Substitutions in a minibinder against thioredoxin

The target is thioredoxin from Comamonas.

Target sequence: MPFATAFTDPAPSPEDLADLPGTVAVEFGVDWCPHCQGAQPLLREALQDRRDITHIKIEDGPGRKLGRHFKVKLWPTLVVLRNGEEIGRVTRPQSAQEVEEQLPVGI

Starting binder sequence: DLELTPRNEKLVDEMVKFFEEQGASGDIKKLFERYSKYGKKMEKLFKEDMYRAGYSPKEFDKIFKSMSKKQRREFVSNMLKHIIKGIIEDQ

Computed backbone of the complex, before any changes:
Amino acid sequence: MPFATAFTDPAPSPEDLADLPGTVAVEFGVDWCPHCQGAQPLLREALQDRRDITHIKIEDGPGRKLGRHFKVKLWPTLVVLRNGEEIGRVTRPQSAQEVEEQLPVGI
Amino acid sequence: DLELTPRNEKLVDEMVKFFEEQGASGDIKKLFERYSKYGKKMEKLFKEDMYRAGYSPKEFDKIFKSMSKKQRREFVSNMLKHIIKGIIEDQ
């Protein structure tokens, strides 16, 4: 799957995410946050060649149900799901390696 | 994409001026209240967004000061849109 550069709008429900097969990497954040902007190259490096991973970019904030469902507290946060179940997460990654450590082994 | 009303475009300009003059530690509530009956809630959402974004007032001021005039306006515009979306979704 290609690296997501735009927020998915409307955001999927938790049930919608659980119905996605395989590995899903859900990125929570906002466009205006420098931490989110600074993480984009790291996330791209870790994810862009992972054709086995569905990358979804979700805008978070007060009243945003998906971010509340996953209890996202800081931006950016990447939540990694496998067949609907959370298998890892990383908050404010400082390197592509920190992101990769939360992903399943590539094929 | 959320388009700002002309009133909220003016608020963006005032917010840029506010951050330039007062910094992130200034009391922005009065500015929000001048432009919206939701001003108190706007301040609450602003503070929550700043927390999730991870800014101390000092860090925000340093980052904001480093931006061009165009970058400052774009940054504030996007921040305000995010706050307004939060108010709308809470209705």

Every structure and outcome described here is a computed prediction, and none has been checked by experiment.

Does D49Y make the binder less effective at binding the target? Yes, it is predicted to be less effective than the starting design, which remains our baseline. D49, on the binder's third helix, lies against the target's W32 and W75. With tyrosine there, the binder has no reliable placement on the target, so we have no new contacts to inspect. One plausible reading is that the space beside these tryptophans takes a short side chain but cannot fit a large ring.

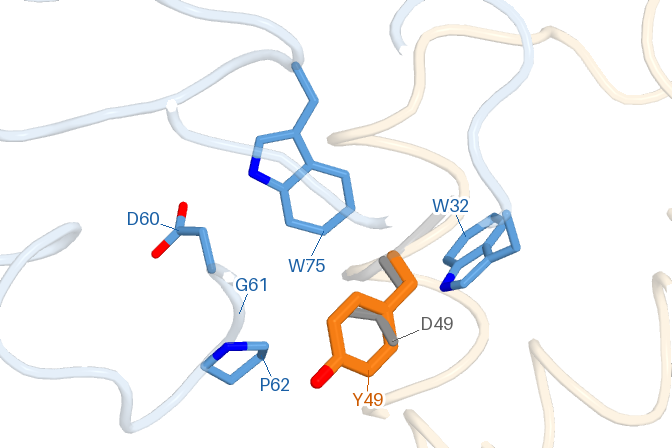
D49Y is shown with target residues W32, P62 and W75, with the old side chain in gray, the new one in orange and the target's residues in blue. Each close-up shows one of several predicted models, with close polar atoms joined by dashes; the discussion ignores those that don't recur across predictions.

How does R52D alter the way the binder recognises the target? Predicted recognition worsens, and arginine stays. R52, also on the third helix, rests against the target's W75, and their backbones share a hydrogen bond. It is also near the target's positive R68, so a negative charge might look attractive. Yet the aspartate variant cannot be positioned with confidence, which suggests that the long arginine's packing is worth more than relief from that repulsion.

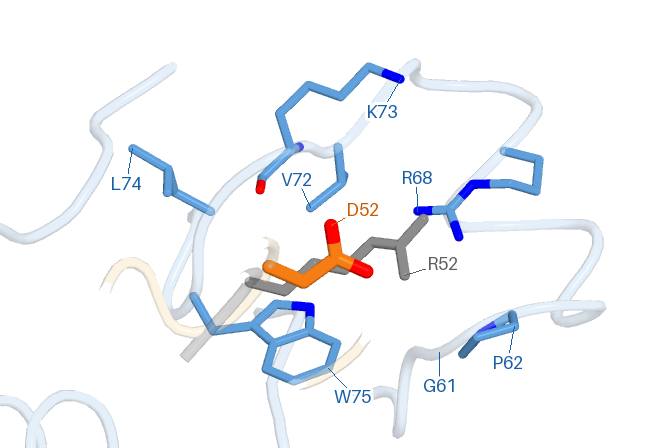
R52D is shown with target residues R68, V72, K73, L74 and W75.

If the E89D variant were built, would it beat the baseline at binding the target? Probably not; they are predicted to be about even, and E89 stays. This glutamate, on the binder's fifth helix, leans on the target's R64 and forms a salt bridge with it. Aspartate, shorter by a carbon, keeps the bridge and gives up the packing, which therefore seems to add little.

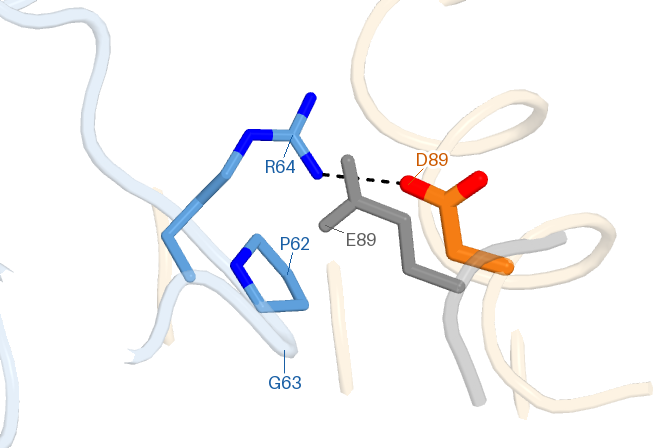
E89D is shown with target residues P62, G63 and R64.

Does E89H, at the same position, leave the binder less effective? No, it is modelled as about equally effective, and the baseline stands. Histidine makes the opposite trade, lying against the target's R64 without a salt bridge. Meanwhile the binder's K85 no longer sits close to the like charge of R64. These changes may offset each other, or position 89 may simply be tolerant.

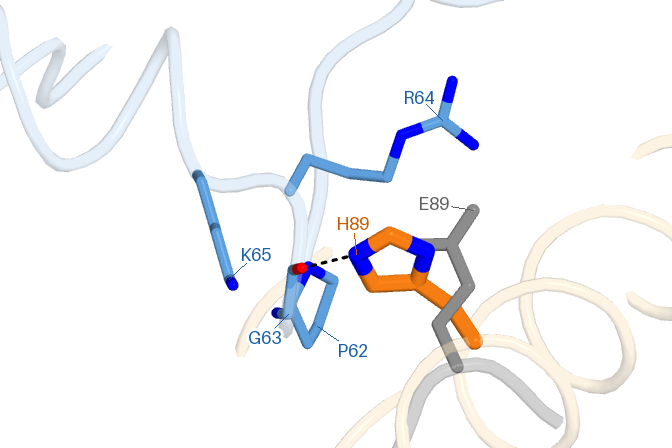
E89H is shown with target residues G63, R64 and K65.

How do E48Q and F75Y together alter recognition? It is predicted to worsen, so neither is kept. In the baseline, E48 on the third helix touches the target's P62, and F75 on the fifth meets the target's W32. The variant removes a charge from the first and adds a hydroxyl to the second, and no dependable bound arrangement emerges. A hydroxyl could be awkward in a nonpolar contact, but this trial cannot tell us which substitution is responsible.

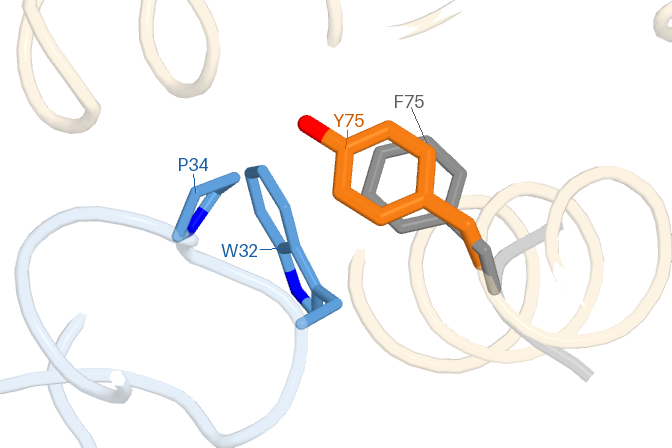
F75Y is shown with target residues W32 and P34.

Would a variant carrying L45Y and I63Y outdo the baseline? Most likely, yes: predicted binding improves, and both enter the new baseline. On the third helix, Y45 lies against the target's P62 as leucine did, and aromatic faces generally pair well with proline rings. On the fourth helix, position 63 exchanges its contact with the target's P34 for a glancing one with Q37. Elsewhere, the binder's Y51 now meets the target's L74, while the binder's R52 reaches the target's K73 and hydrogen bonds to the backbone of V72. The third helix may be better seated, though the credit belongs to the pair.

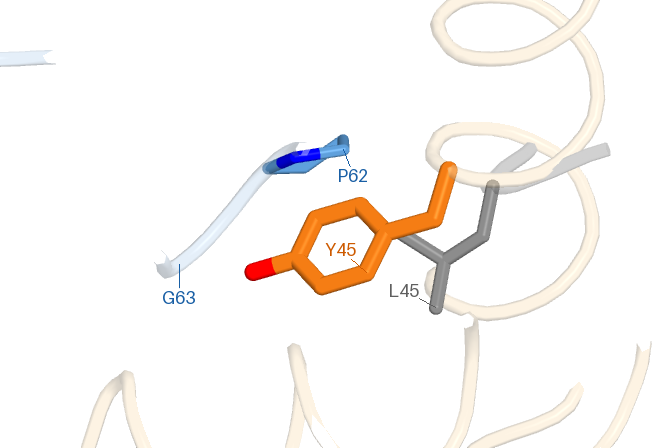
L45Y is shown with target residues P62 and G63.

Does E48D weaken the binder's hold on the target? No, the computed hold is much the same, and E48 is retained. Both acidic side chains rest against the target's P62, so this contact apparently does not need the full length of glutamate.

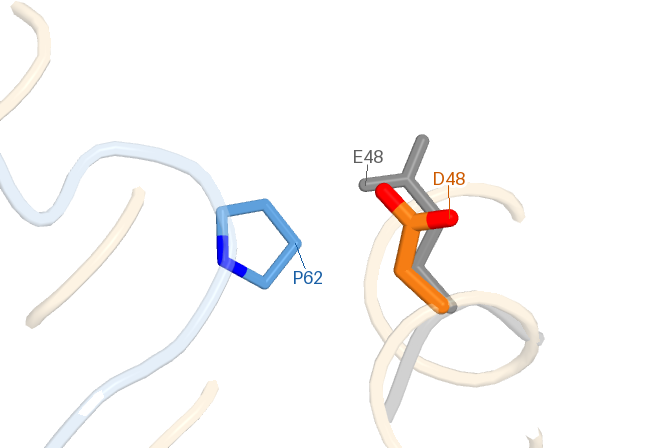
E48D is shown with target residue P62.

What does N78K do to recognition of the target? Recognition is predicted to improve, and K78 joins the baseline. N78, on the fifth helix, touched the target's W32 in the starting design but has no consistent partner going into this trial. Lysine forms a salt bridge with the target's D31, and the binder's nearby H82 gains a hydrogen bond to the target's E59. A longer, positive side chain seems well suited to this acidic stretch of the target.

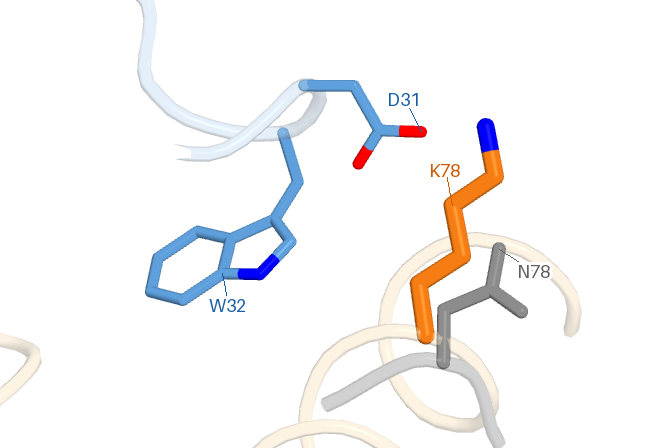
N78K is shown with target residues D31 and W32.

Suppose we built Y45V: would it bind better than the baseline? Probably not; it is predicted to fall far short, and tyrosine stays. Valine still touches the target's P62, but hydrogen bonds disappear between the binder's R52 and the target's V72 backbone, and between the binder's H82 and the target's E59. New packing of H82 against the target's R64 and W75 evidently does not compensate. A small, branched residue at 45 may let the binder settle differently, with effects well beyond its own contact.

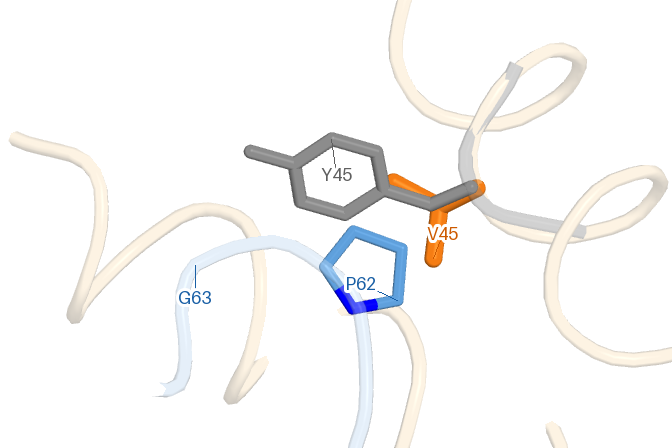
Y45V is shown with target residues P62 and G63.

Do E48Y and K78G together render the binder less effective? Yes, far less effective in the prediction, and both are dropped. Y48 keeps the contact with the target's P62. G78 loses the salt bridge to the target's D31 and only grazes W32. The binder's H82 also loses its hydrogen bond to the target's E59, and the binder's D90 leaves the target's G63. Glycine removes a side chain and tends to loosen helices, making it a natural suspect, but the bulkier residue at 48 may contribute too.

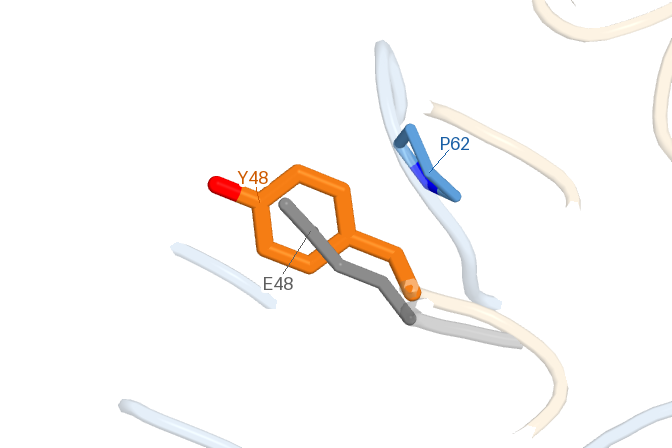
E48Y is shown with target residue P62.

How does recognition change with Y45L and A53V? It is computed to worsen greatly, so the baseline holds. Leucine still meets the target's P62. On the third helix, A53 sits against the target's C33 and W75; valine keeps these, adds W32, and makes backbone hydrogen bonds to the target's H35 and R92. The binder's K78 picks up W32 as well. However, the binder's Y51 and R52 lose the contacts with the target's L74, K73 and V72 that arrived with L45Y and I63Y. The missing ring at 45, crowding at 53, or both could be at fault. Notice that added contacts need not mean a better fit.

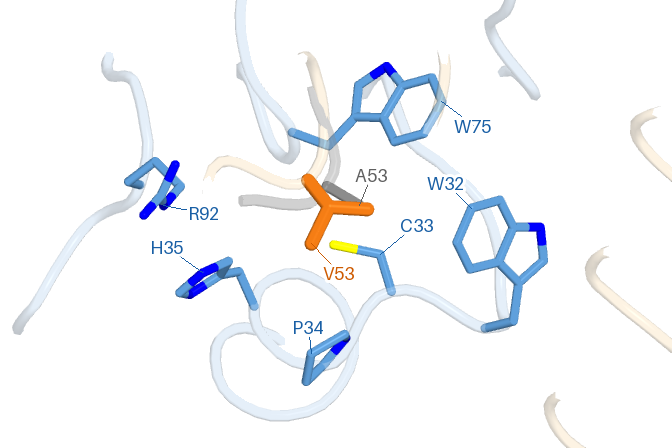
A53V is shown with target residues W32, C33, H35, W75 and R92.

Would Y45V combined with H82Q beat the baseline? Probably not; its expected binding is far poorer, and neither substitution is kept. H82, on the fifth helix, nestles against the target's V30, W32 and E59, with hydrogen bonds to E59, R64 and the backbone of D60. Glutamine retains only the packing against E59. V45 still touches the target's P62, but the binder's Y51 and R52 again lose the target's L74, K73 and V72. Histidine looks well matched to its site, yet Y45V is already very damaging alone, so we cannot isolate the cost of H82Q.

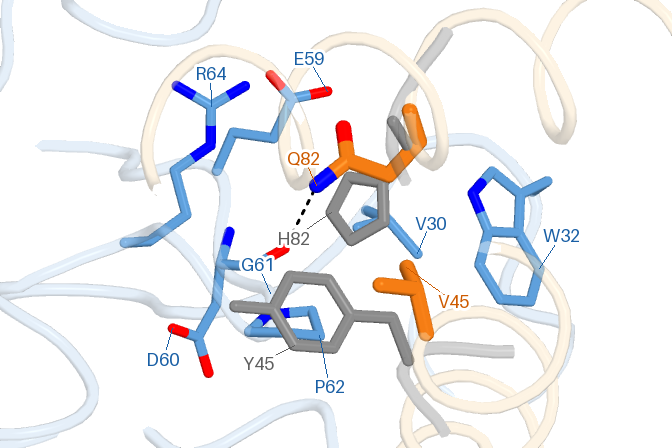
H82Q and Y45V are shown with target residues V30, W32, E59, D60, P62 and R64.

Does Y55M make the binder less effective? No, it is predicted to be far more effective, and M55 enters the baseline. This residue sits in the loop after the binder's third helix, and both side chains lie against the target's P34. Elsewhere, the binder's K78 trades its salt bridge with the target's D31 for packing against W32. The binder's Y51 eases off the target's L74, and the binder's R52 loses a backbone hydrogen bond to the target's R92. Flexible methionine may fit more comfortably than a rigid ring, but the contacts do not explain so large a gain.

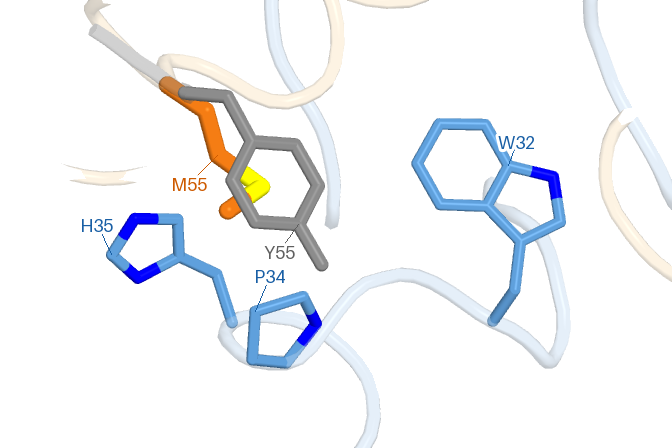
Y55M is shown with target residues W32, P34 and H35.

How does Y51D affect the way the target is recognised? Predicted recognition is essentially unchanged, and Y51 stays. In the current baseline this third-helix residue only brushes the target's K73 and L74, and aspartate does the same. Even a drastic change of chemistry seems to matter little at the rim of the interface.

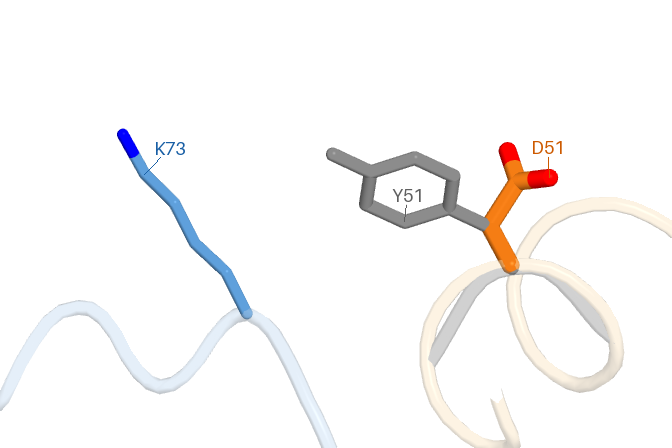
Y51D is shown with target residue K73.

If Y45W were made, would it bind better than the baseline? Probably not; the two are modelled as roughly level, so tyrosine is retained. Tryptophan keeps the target's P62 and extends to G63. The binder's K78 and D90 gain contacts with the target's D31 and G63 respectively, while the binder's K85 stops resting on the target's R64. Set beside the valine result, this suggests that a broad aromatic face is useful here and that tyrosine is already large enough.

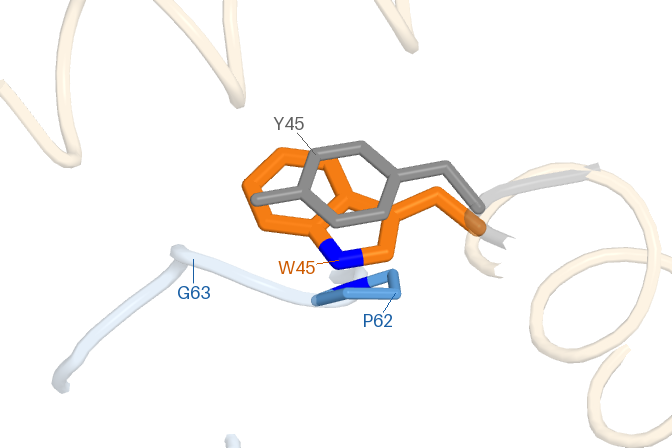
Y45W is shown with target residues P62 and G63.

Does E89D, tried again on the present baseline, render the binder less effective? No, predicted binding is again about equal, and E89 stays. This time aspartate loses the salt bridge to the target's R64 and only skims it and G63. The binder's K85 also loses its bridge to the target's E59. These charge pairs appear dispensable, perhaps because water competes well for them.

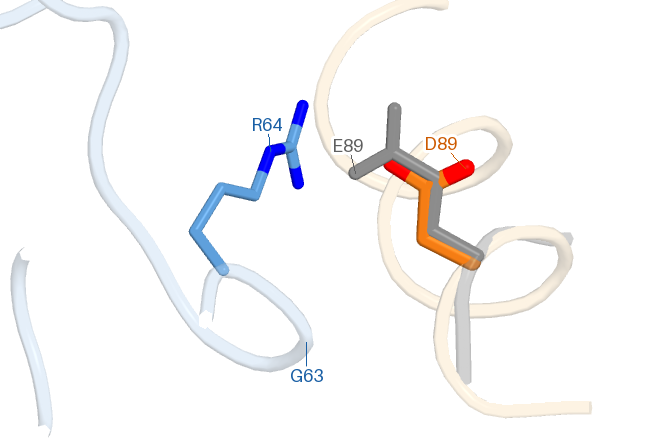
E89D is shown with target residues G63 and R64.

The best design overall carries L45Y, Y55M, I63Y and N78K. It is predicted to bind far better than the starting design, and its interface is modelled with confidence.

Final binder sequence: DLELTPRNEKLVDEMVKFFEEQGASGDIKKLFERYSKYGKKMEKYFKEDMYRAGMSPKEFDKYFKSMSKKQRREFVSKMLKHIIKGIIEDQ

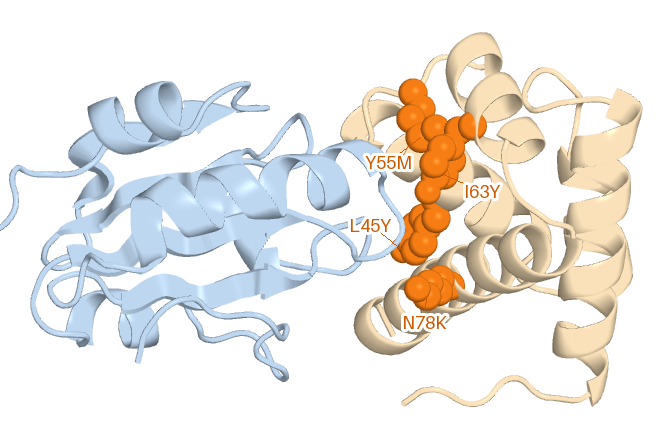
The whole final complex is shown with the target in pale blue, the binder in pale orange and the side chains that differ from the start as orange spheres.

What, then, does this target want from a binder? The predictions favor covering its tryptophans and prolines. The target's W32 is surrounded by the binder's D49, M50, A53, F75, K78 and M79, and the target's W75 by the binder's D49, R52 and A53. Within that group they favor short aspartate over tyrosine at 49, long arginine over aspartate at 52, and lysine over asparagine at 78, where it can either pair with the target's D31 or lie along W32. The target's P62 is best served by an aromatic residue at binder position 45, either tyrosine or tryptophan. At the target's P34, methionine is favored at binder position 55, alongside Y63, whose own contribution is not isolated. The binder's H82 supplies packing and hydrogen bonds around the target's E59, D60 and R64, and looks worth preserving.

The predictions argue against valine at 45, tyrosine at 49 and charge reversal at 52. More tentatively, since each appears only with another substitution, they caution against valine at 53, tyrosine at 75, glycine at 78, glutamine at 82, and glutamine or tyrosine at 48. They leave room for either acid at 48 and for varied side chains at 51 and 89, where the substitutions tried make little difference.